The starting design is an antibody Fv that sits over a loop of its target, a secretion system C-terminal sorting domain-containing protein from unclassified Bacteroidota. All structures and outcomes here are computed, so every effect on binding is a prediction.

The target sequence is: MIVHPNPASSMLFVKLPGGLNALEIRITDIMGKHIQTISPQAAFSELSFPIQLENGLYFIEALNKTSILARQKIMIVK

The starting Fv is: VH: EVKLVESGGGLVQPGGSLSLSCAASGFTLGNFTMTWVRQPPGKALEWLALISTEFEEDTTEYSASVKGRFTISRDNSQSILYLQMNALRAEDSATYYCTRLREGIGAMDYWGQGTTLTVSS VL: DIQMTQSPASLSVSVGETVTITCRATKNIGNDLAWYQQKQGRSPQLLVYAASILEDGVPSRFSGSGSGTQFSLRINSLQSEDFGNYYCQHTKKVPLTFGGGTKLEIK

The predicted pose of the binder on its target:
């Protein structure tokens, strides 16, 4: 999974490798708090969405019904 | 049943070192963000440090009061959380608690019974 | 860093009274606020998370409210087991600061 830009400020772009069937993209912070969840209507190879996050370290997770398929660390710098 | 049991407190001279342990049971330690919190006698609670989940690369953060002196770590296979404390000062005298953050929320849903550190000359 | 100002520092009240404890954050924390109860000689216990959601097993006489920078914990019809210390804490971001505490005593 590729998440860009990194650092990010107002938008994130998520690209999934072929063969991953993610239902959600979830943003978590270092405390494990669920900050934002994106549930696209259809399967995607690439997704973009706005963010309004404070500066700091976050993790972007791609999920299906039962498991986390991929995860990437990202820095927010505004 | 989730349980957290701290140990390793005692009497230490100023400038000394001590390692605290927290035995965790009833959950998979590496799946949760864990913290240490202290409370000096008759005083308020103070957050000291956290260690994120193993899936967040065990990333650590510290309060300014202990950064550079204290180190949080854990052994997920043995289900033990640690706090290494160096360069101890009188103001470090407190009861020390390990705590678990609730997934998704960040509130401290379980606390141990505490272990007491006294730093005196 | 986000600081939490809790008031009052202590309160002397009788059983059956209604008590309100307040907590103010120096920055907007949305609803990222928890309340803890600590009885004398014991560990803190979670009472409220997300500003207003009661932890399982907490009596309904407790209620949390507020958002942004102003928060309250209300205890209706105070019981003898409710005496002790109360702490607010933000869960917005590190450092996770606590309020100074409120000691609730029997009058």
């Amino acid at each position: 999974m590729i998440v860009h830009p990194n650092p990010a400020s107002s938008m994130l772009f998520v690209k999934l490798p072929g063969g991953l069937n993610a239902l959600e993209i979830r943003i978590t912070d270092i405390m494990g708090k669920h900050i934002q969840t994106i549930s696209p209507q259809a399967a995607f190879s690439e997704l973009s969405f706005p963010i309004q996050l404070e500066n700091g370290l976050y993790f972007i997770e791609a999920l299906n019904k039962t498991s986390i398929l991929a995860r990437q660390k990202i820095m927010i710098v505004k | 049943e989730v349980k957290l049991v701290e140990s390793g407190g005692g009497l230490v001279q100023p400038g000394g070192s001590l390692s605290l342990s927290c035995a965790a049971s009833g959950f998979t330690l590496g799946n949760f963000t864990m913290t240490w919190v202290r409370q000096p006698p008759g005083k308020a609670l103070e957050w000291l440090a956290l260690i994120s989940t193993e899936f967040e690369e065990d990333t650590t953060e510290y309060s300014a009061s202990v950064k550079g002196r204290f180190t949080i770590s854990r052994d997920n296979s043995q289900s033990i959380l640690y706090l290494q404390m160096n360069a101890l000062r009188a103001e470090d005298s407190a009861t020390y608690y390990c705590t678990r953050l609730r997934e998704g929320i960040g509130a401290m849903d379980y606390w141990g019974q505490g272990t007491t550190l006294t730093v005196s000359s | 860093d986000i600081q939490m100002t809790q008031s009052p520092a202590s309160l002397s009240v009788s059983v059956g009274e209604t008590v309100t404890i307040t907590c103010r954050a120096t920055k907007n924390i949305g609803n990222d606020l928890a309340w803890y109860q600590q009885k004398q000689g014991r560990s803190p216990q979670l009472l409220v998370y997300a500003a207003s959601i009661l932890e399982d097993g907490v009596p309904s006489r407790f209620s949390g409210s507020g958002s942004g920078t102003q928060f309250s914990l209300r205890i209706n019809s105070l019981q003898s087991e409710d005496f002790g210390n109360y702490y607010c804490q933000h869960t917005k971001k590190v450092p996770l600061t606590f309020g100074g505490g409120t000691k609730l005593e029997i009058k």

Numbering is sequential along each chain. Antibody residues carry VH or VL, and unlabeled residues are the target's. The loop presents Ile30 to VH Leu50, Ser52 and Thr59, and Met31 to VH Thr33, VH Leu101 and VL Leu96. Salt bridges join VL Asp32 to Lys33, VL Lys93 to Glu54, and VH Glu57 to Lys73 on a neighboring strand. Each design is compared with its parent, the best design up to that point.

We begin with VH Ser52 to Gly and VL Lys93 to Thr, a pair predicted to be deleterious. The serine packs against Ile30, which glycine hardly reaches. The threonine gives up the Glu54 salt bridge and only grazes Met31, while VH Glu56 loses its hydrogen bond to Thr28. Any of these losses could matter.

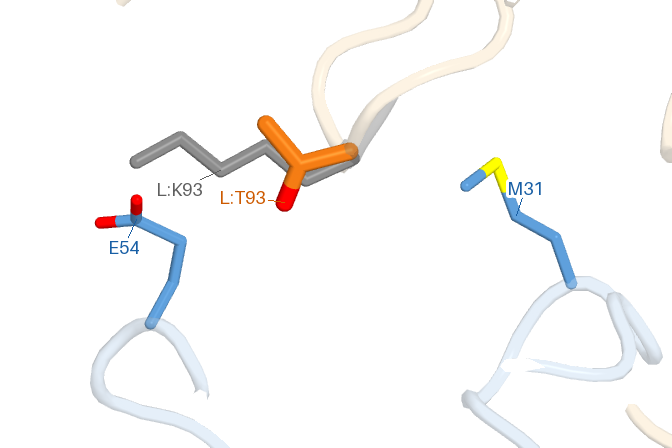
VL Lys93 to Thr near Met31 and Glu54, with the old side chain gray, the new one orange and target residues blue. Each close-up shows one of several predicted models, with close polar atoms joined by dashes; the text goes by what most predictions agree on, which may be fewer bonds.

Next come VH Leu50 to Lys and VH Phe55 to Met. The prediction is strongly deleterious. In the parent these residues lie against Ile30 and Arg71 respectively, but the variant cannot be placed reliably. A charge beside hydrophobic Ile30 is a plausible culprit.

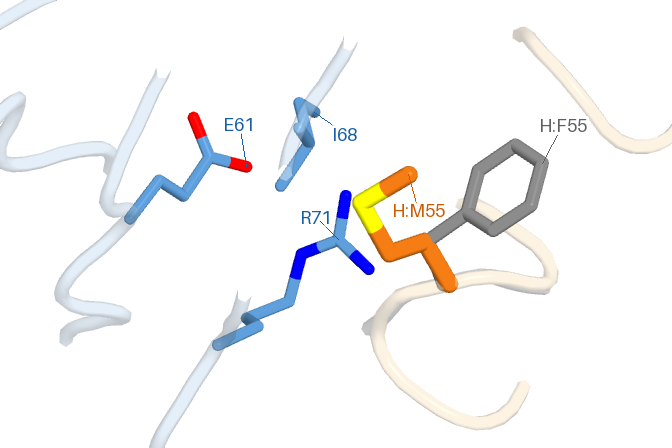
VH Phe55 to Met, overlaid on the parent's pose, near Glu61, Ile68 and Arg71.

Combining VH Phe55 to Gln with VH Leu101 to Ser is predicted to be strongly deleterious. The binding mode becomes uncertain, so we have only the old contacts to go on. Polar groups replace the ring against Arg71 and the leucine against Met31, perhaps leaving that methionine poorly covered.

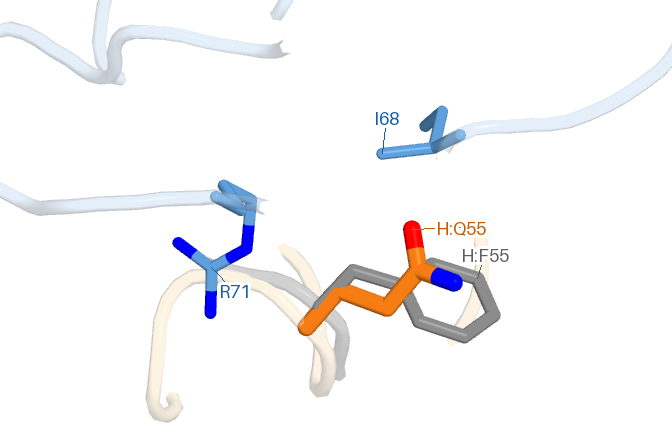
VH Phe55 to Gln near Ile68 and Arg71.

Now take VH Thr33 to Ile with VL Val94 to Leu, predicted to be beneficial. Isoleucine gives up the threonine's hydrogen bonds to the backbone of Ile30 and Met31 but still packs on Met31. The longer leucine reaches both residues, where valine had no steady contact. Better hydrophobic enclosure seems to outweigh the costs, which include CDR-H2 contacts with Thr28, Ile30 and Arg71. This design becomes the parent.

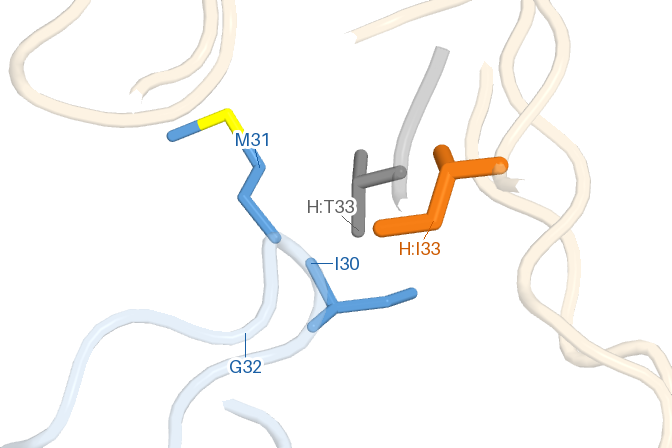
VH Thr33 to Ile beside Ile30, Met31 and Gly32.

For VH Leu50 to Ile together with VH Glu103 to Leu, the predicted effect is deleterious. Isoleucine branches closer to the backbone and merely brushes Ile30, where leucine packs. VH residue 103 stays marginal to Met31 and Gly32 either way, so the lost packing is the likelier explanation.

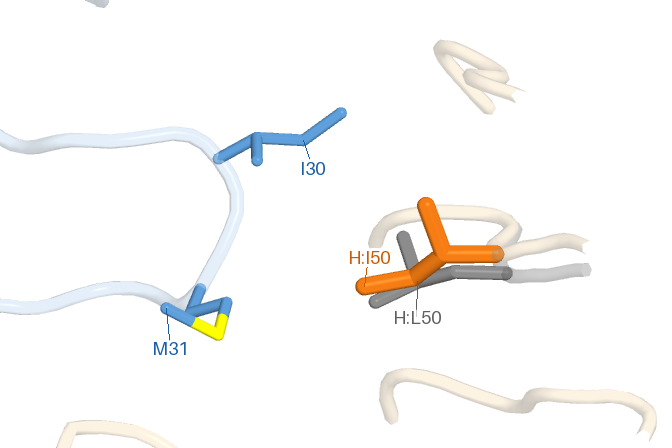
VH Leu50 to Ile beside Ile30 and Met31.

VH Glu103 to Trp and VL Leu96 to Trp together are predicted to be strongly deleterious. No dependable pose emerges. The leucine already rests against Met31 and the glutamate lies just off it, so there may be too little room for these large rings.

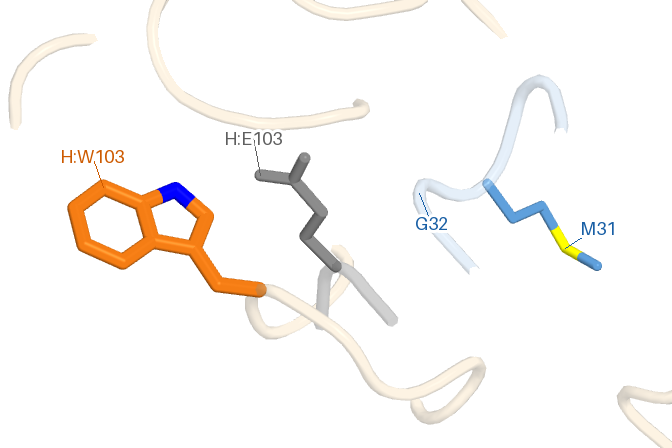
VH Glu103 to Trp, overlaid on the parent's pose, near Met31 and Gly32.

We turn to VH Glu56 to Tyr and VH Gly104 to Arg, which are predicted to be beneficial. The glutamate packs on Phe59 but sits near the like charge of the target's Glu61. Tyrosine removes that apparent repulsion and covers Gly32 as well. Arginine keeps the glycine's backbone hydrogen bond with Met31, packs along Gly32 and His34, and hydrogen bonds to His34 and, through its backbone, Lys33. VH Ser52 also gains a hydrogen bond to the Ile30 backbone. Both substitutions carry forward.

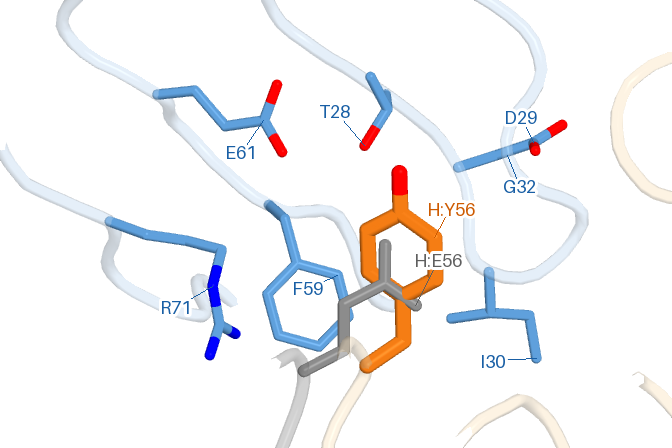
VH Glu56 to Tyr among Thr28, Ile30, Gly32, Phe59, Glu61 and Arg71.

With VH Ile105 to Asp and VL Lys92 to Gln, the prediction is deleterious. Aspartate might seem a natural partner for Lys33, yet it loses even the isoleucine's faint contact. The glutamine remains as peripheral as the lysine. The cost may be indirect, since neighboring VH Arg104 loses its backbone hydrogen bonds to Met31 and Lys33 and its packing on Gly32.

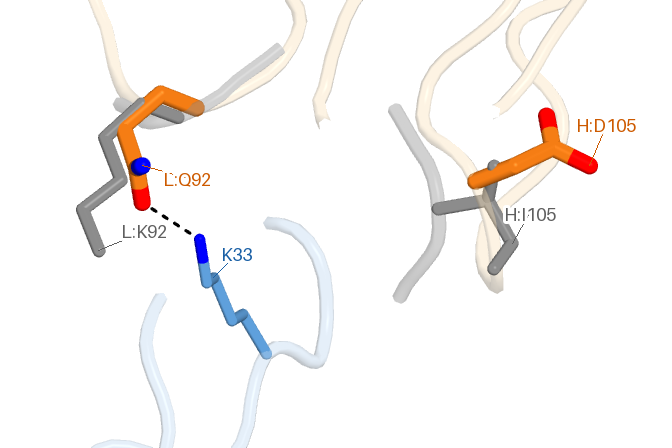
VL Lys92 to Gln and VH Ile105 to Asp around Lys33.

The design carrying VH Phe55 to Ala and VH Glu103 to Gln is predicted to be beneficial. Alanine drops the ring's packing on Arg71 but retains a backbone hydrogen bond to it, and the glutamine stays at the margin. Meanwhile VH Tyr56 gains a hydrogen bond to Thr28 and packs on Thr28 and Ile30. Removing the adjacent ring may let the tyrosine settle, although the charge change could contribute. This is our new parent.

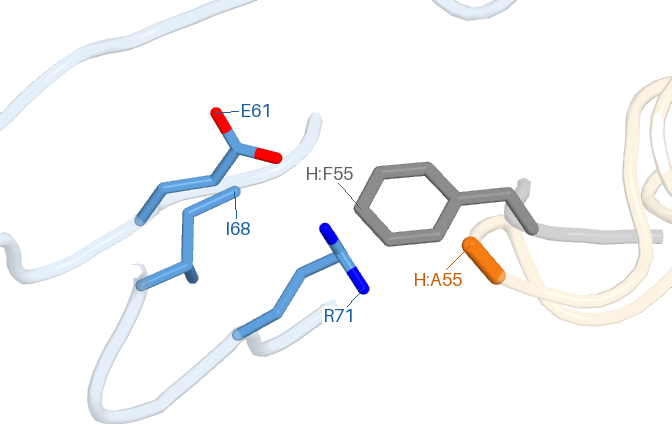
VH Phe55 to Ala near Glu61, Ile68 and Arg71.

What about VH Ile33 to Leu with VH Tyr56 to Ala? The pair is predicted to be strongly deleterious. Leucine still packs on Met31, but alanine keeps only Phe59 from a patch that included Thr28, Ile30, Gly32 and Arg71. VH Leu50 and Ser52 lose contacts with Ile30 too. The missing tyrosine probably accounts for much of the effect.

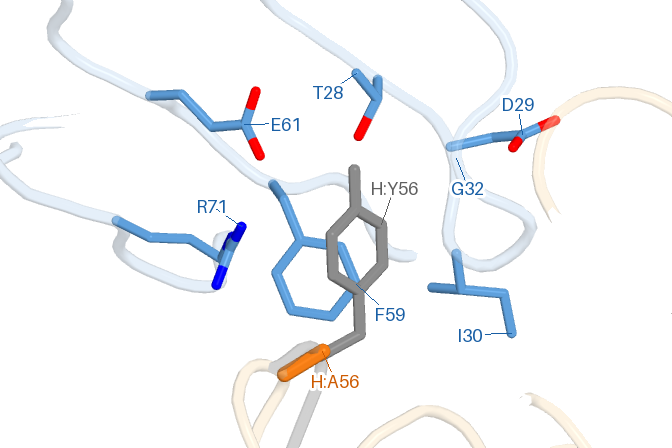
VH Tyr56 to Ala among Thr28, Ile30, Gly32, Phe59 and Arg71.

Changing VH Ser52 to Phe and VH Ala55 to Asp gives a strongly deleterious prediction. The complex no longer takes a well-defined shape. Phenylalanine cannot reproduce the serine's hydrogen bond to the Ile30 backbone and may crowd the loop. Aspartate brings a charge near Arg71, but also near the target's Glu61.

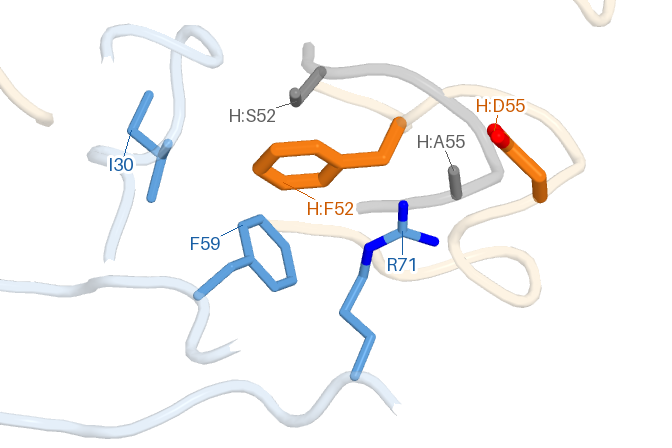
VH Ser52 to Phe and VH Ala55 to Asp near Ile30, Phe59 and Arg71.

VH Ala55 to Ser, paired with VL Lys92 to Tyr, is predicted to be neutral. Serine is also small and preserves the backbone hydrogen bond to Arg71. The tyrosine's backbone gains a hydrogen bond to Lys33 while VH Arg104 and Ile105 lose theirs, apparently an even trade. The parent stays.

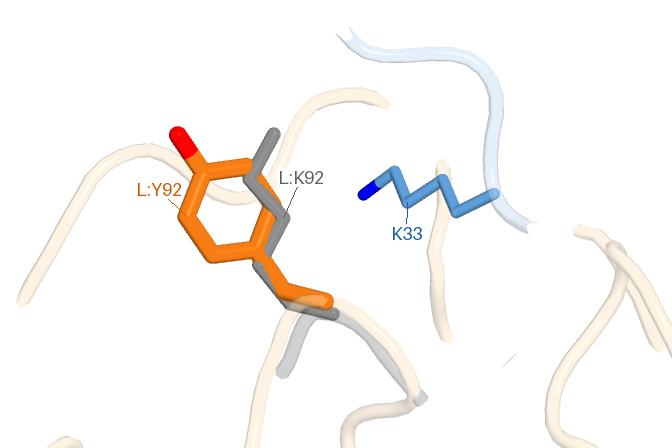
VL Lys92 to Tyr beside Lys33.

Here we have VH Leu101 to Ile and VH Arg104 to Gly, with a deleterious predicted effect. Isoleucine fails to hold the leucine's contact with Met31. Glycine keeps the backbone bond to Met31 but loses Gly32, Lys33 and His34. Both loosen the modeled grip on the loop, so we cannot apportion the cost.

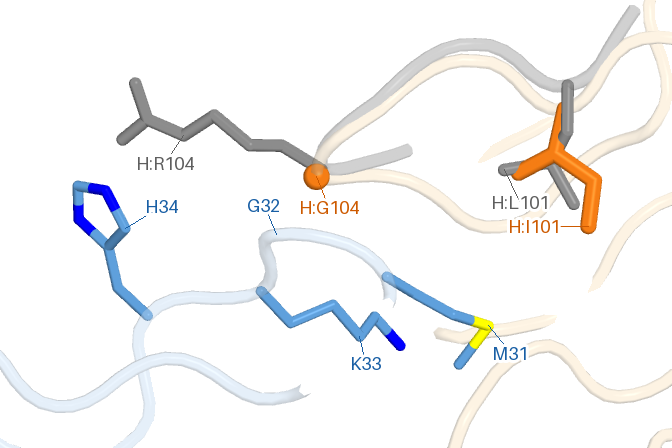
VH Arg104 to Gly and VH Leu101 to Ile along Met31, Gly32, Lys33 and His34.

Substituting VH Leu50 to Met and VH Ile105 to Val comes out neutral in the prediction. Flexible methionine packs on Ile30 and Met31 just as leucine does. Valine keeps the hydrogen bond to Lys33, which comes from the backbone. We retain the parent.

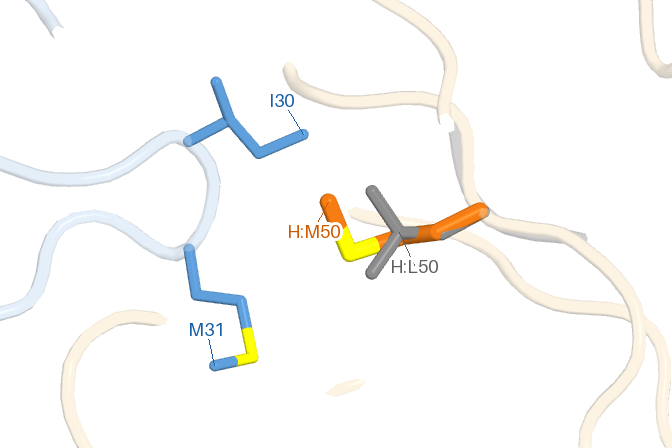
VH Leu50 to Met against Ile30 and Met31.

VH Glu57 to Pro with VH Arg104 to Thr is predicted to be strongly deleterious. Proline loses the Lys73 salt bridge and the Phe59 packing, and may distort CDR-H2, since VH Tyr56 lets go of Thr28. Threonine keeps the backbone bonds and adds a hydrogen bond to Gly32, but it no longer packs along Gly32 and His34.

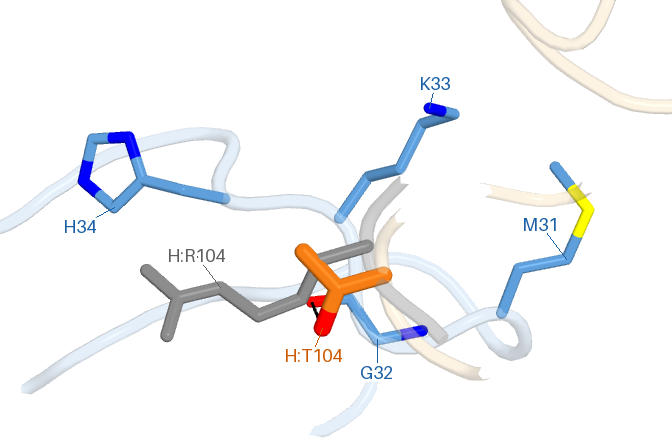
VH Arg104 to Thr along Met31, Gly32, Lys33 and His34.

Consider VH Ile33 to Val and VH Thr59 to Met, for which the prediction is deleterious. Valine still touches Met31. Methionine reaches Leu57 and Phe59, but abandons the threonine's packing on Ile30 and hydrogen bond to Lys73. VH Arg104 also loses its backbone bonds and comes near the like charge of Arg26. The new packing seems not to repay these changes.

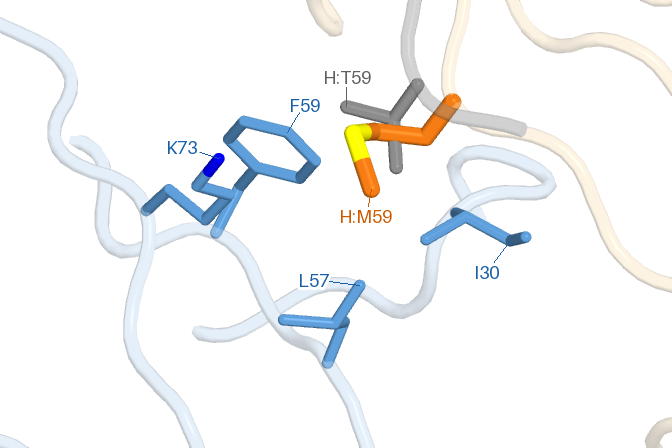
VH Thr59 to Met among Ile30, Leu57, Phe59 and Lys73.

The best design overall therefore carries VH Ile33, Ala55, Tyr56, Gln103 and Arg104, with VL Leu94. It has a confidently modeled interface and is predicted to bind far better than the starting Fv.

Its sequence is: VH: EVKLVESGGGLVQPGGSLSLSCAASGFTLGNFIMTWVRQPPGKALEWLALISTEAYEDTTEYSASVKGRFTISRDNSQSILYLQMNALRAEDSATYYCTRLRQRIGAMDYWGQGTTLTVSS VL: DIQMTQSPASLSVSVGETVTITCRATKNIGNDLAWYQQKQGRSPQLLVYAASILEDGVPSRFSGSGSGTQFSLRINSLQSEDFGNYYCQHTKKLPLTFGGGTKLEIK

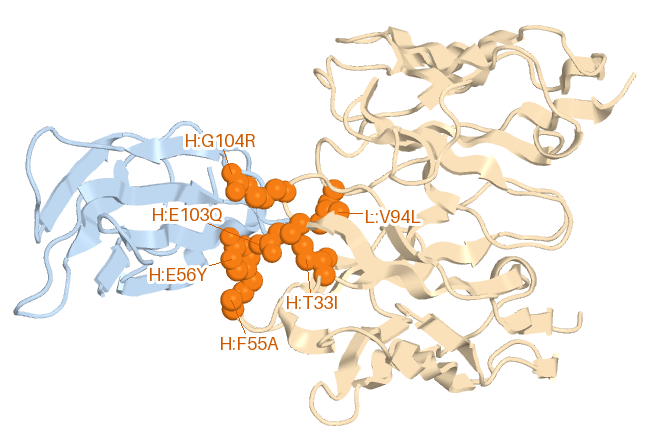
The final complex, with the target pale blue, the Fv pale orange and side chains that differ from the start as orange spheres.

So what does this target want? The predictions favor an aliphatic enclosure for Ile30 and Met31, built from VH Ile33, Leu50 and Leu101 and VL Leu94 and Leu96, with methionine tolerated at VH 50. They favor tyrosine at VH 56 across Thr28 and Phe59, a small uncharged neighbor at VH 55, and a long arginine at VH 104 along Gly32 and His34. Around this core, they support keeping the hydrogen bonds of VH Ser52 and Thr59 and the salt bridges to Lys33, Glu54 and Lys73.

Because the substitutions come in pairs, individual effects remain inferences. Still, the predictions argue against charges or bulky rings within the enclosure, isoleucine at VH 50 or 101, proline at VH 57, and shortening VH Tyr56 or Arg104.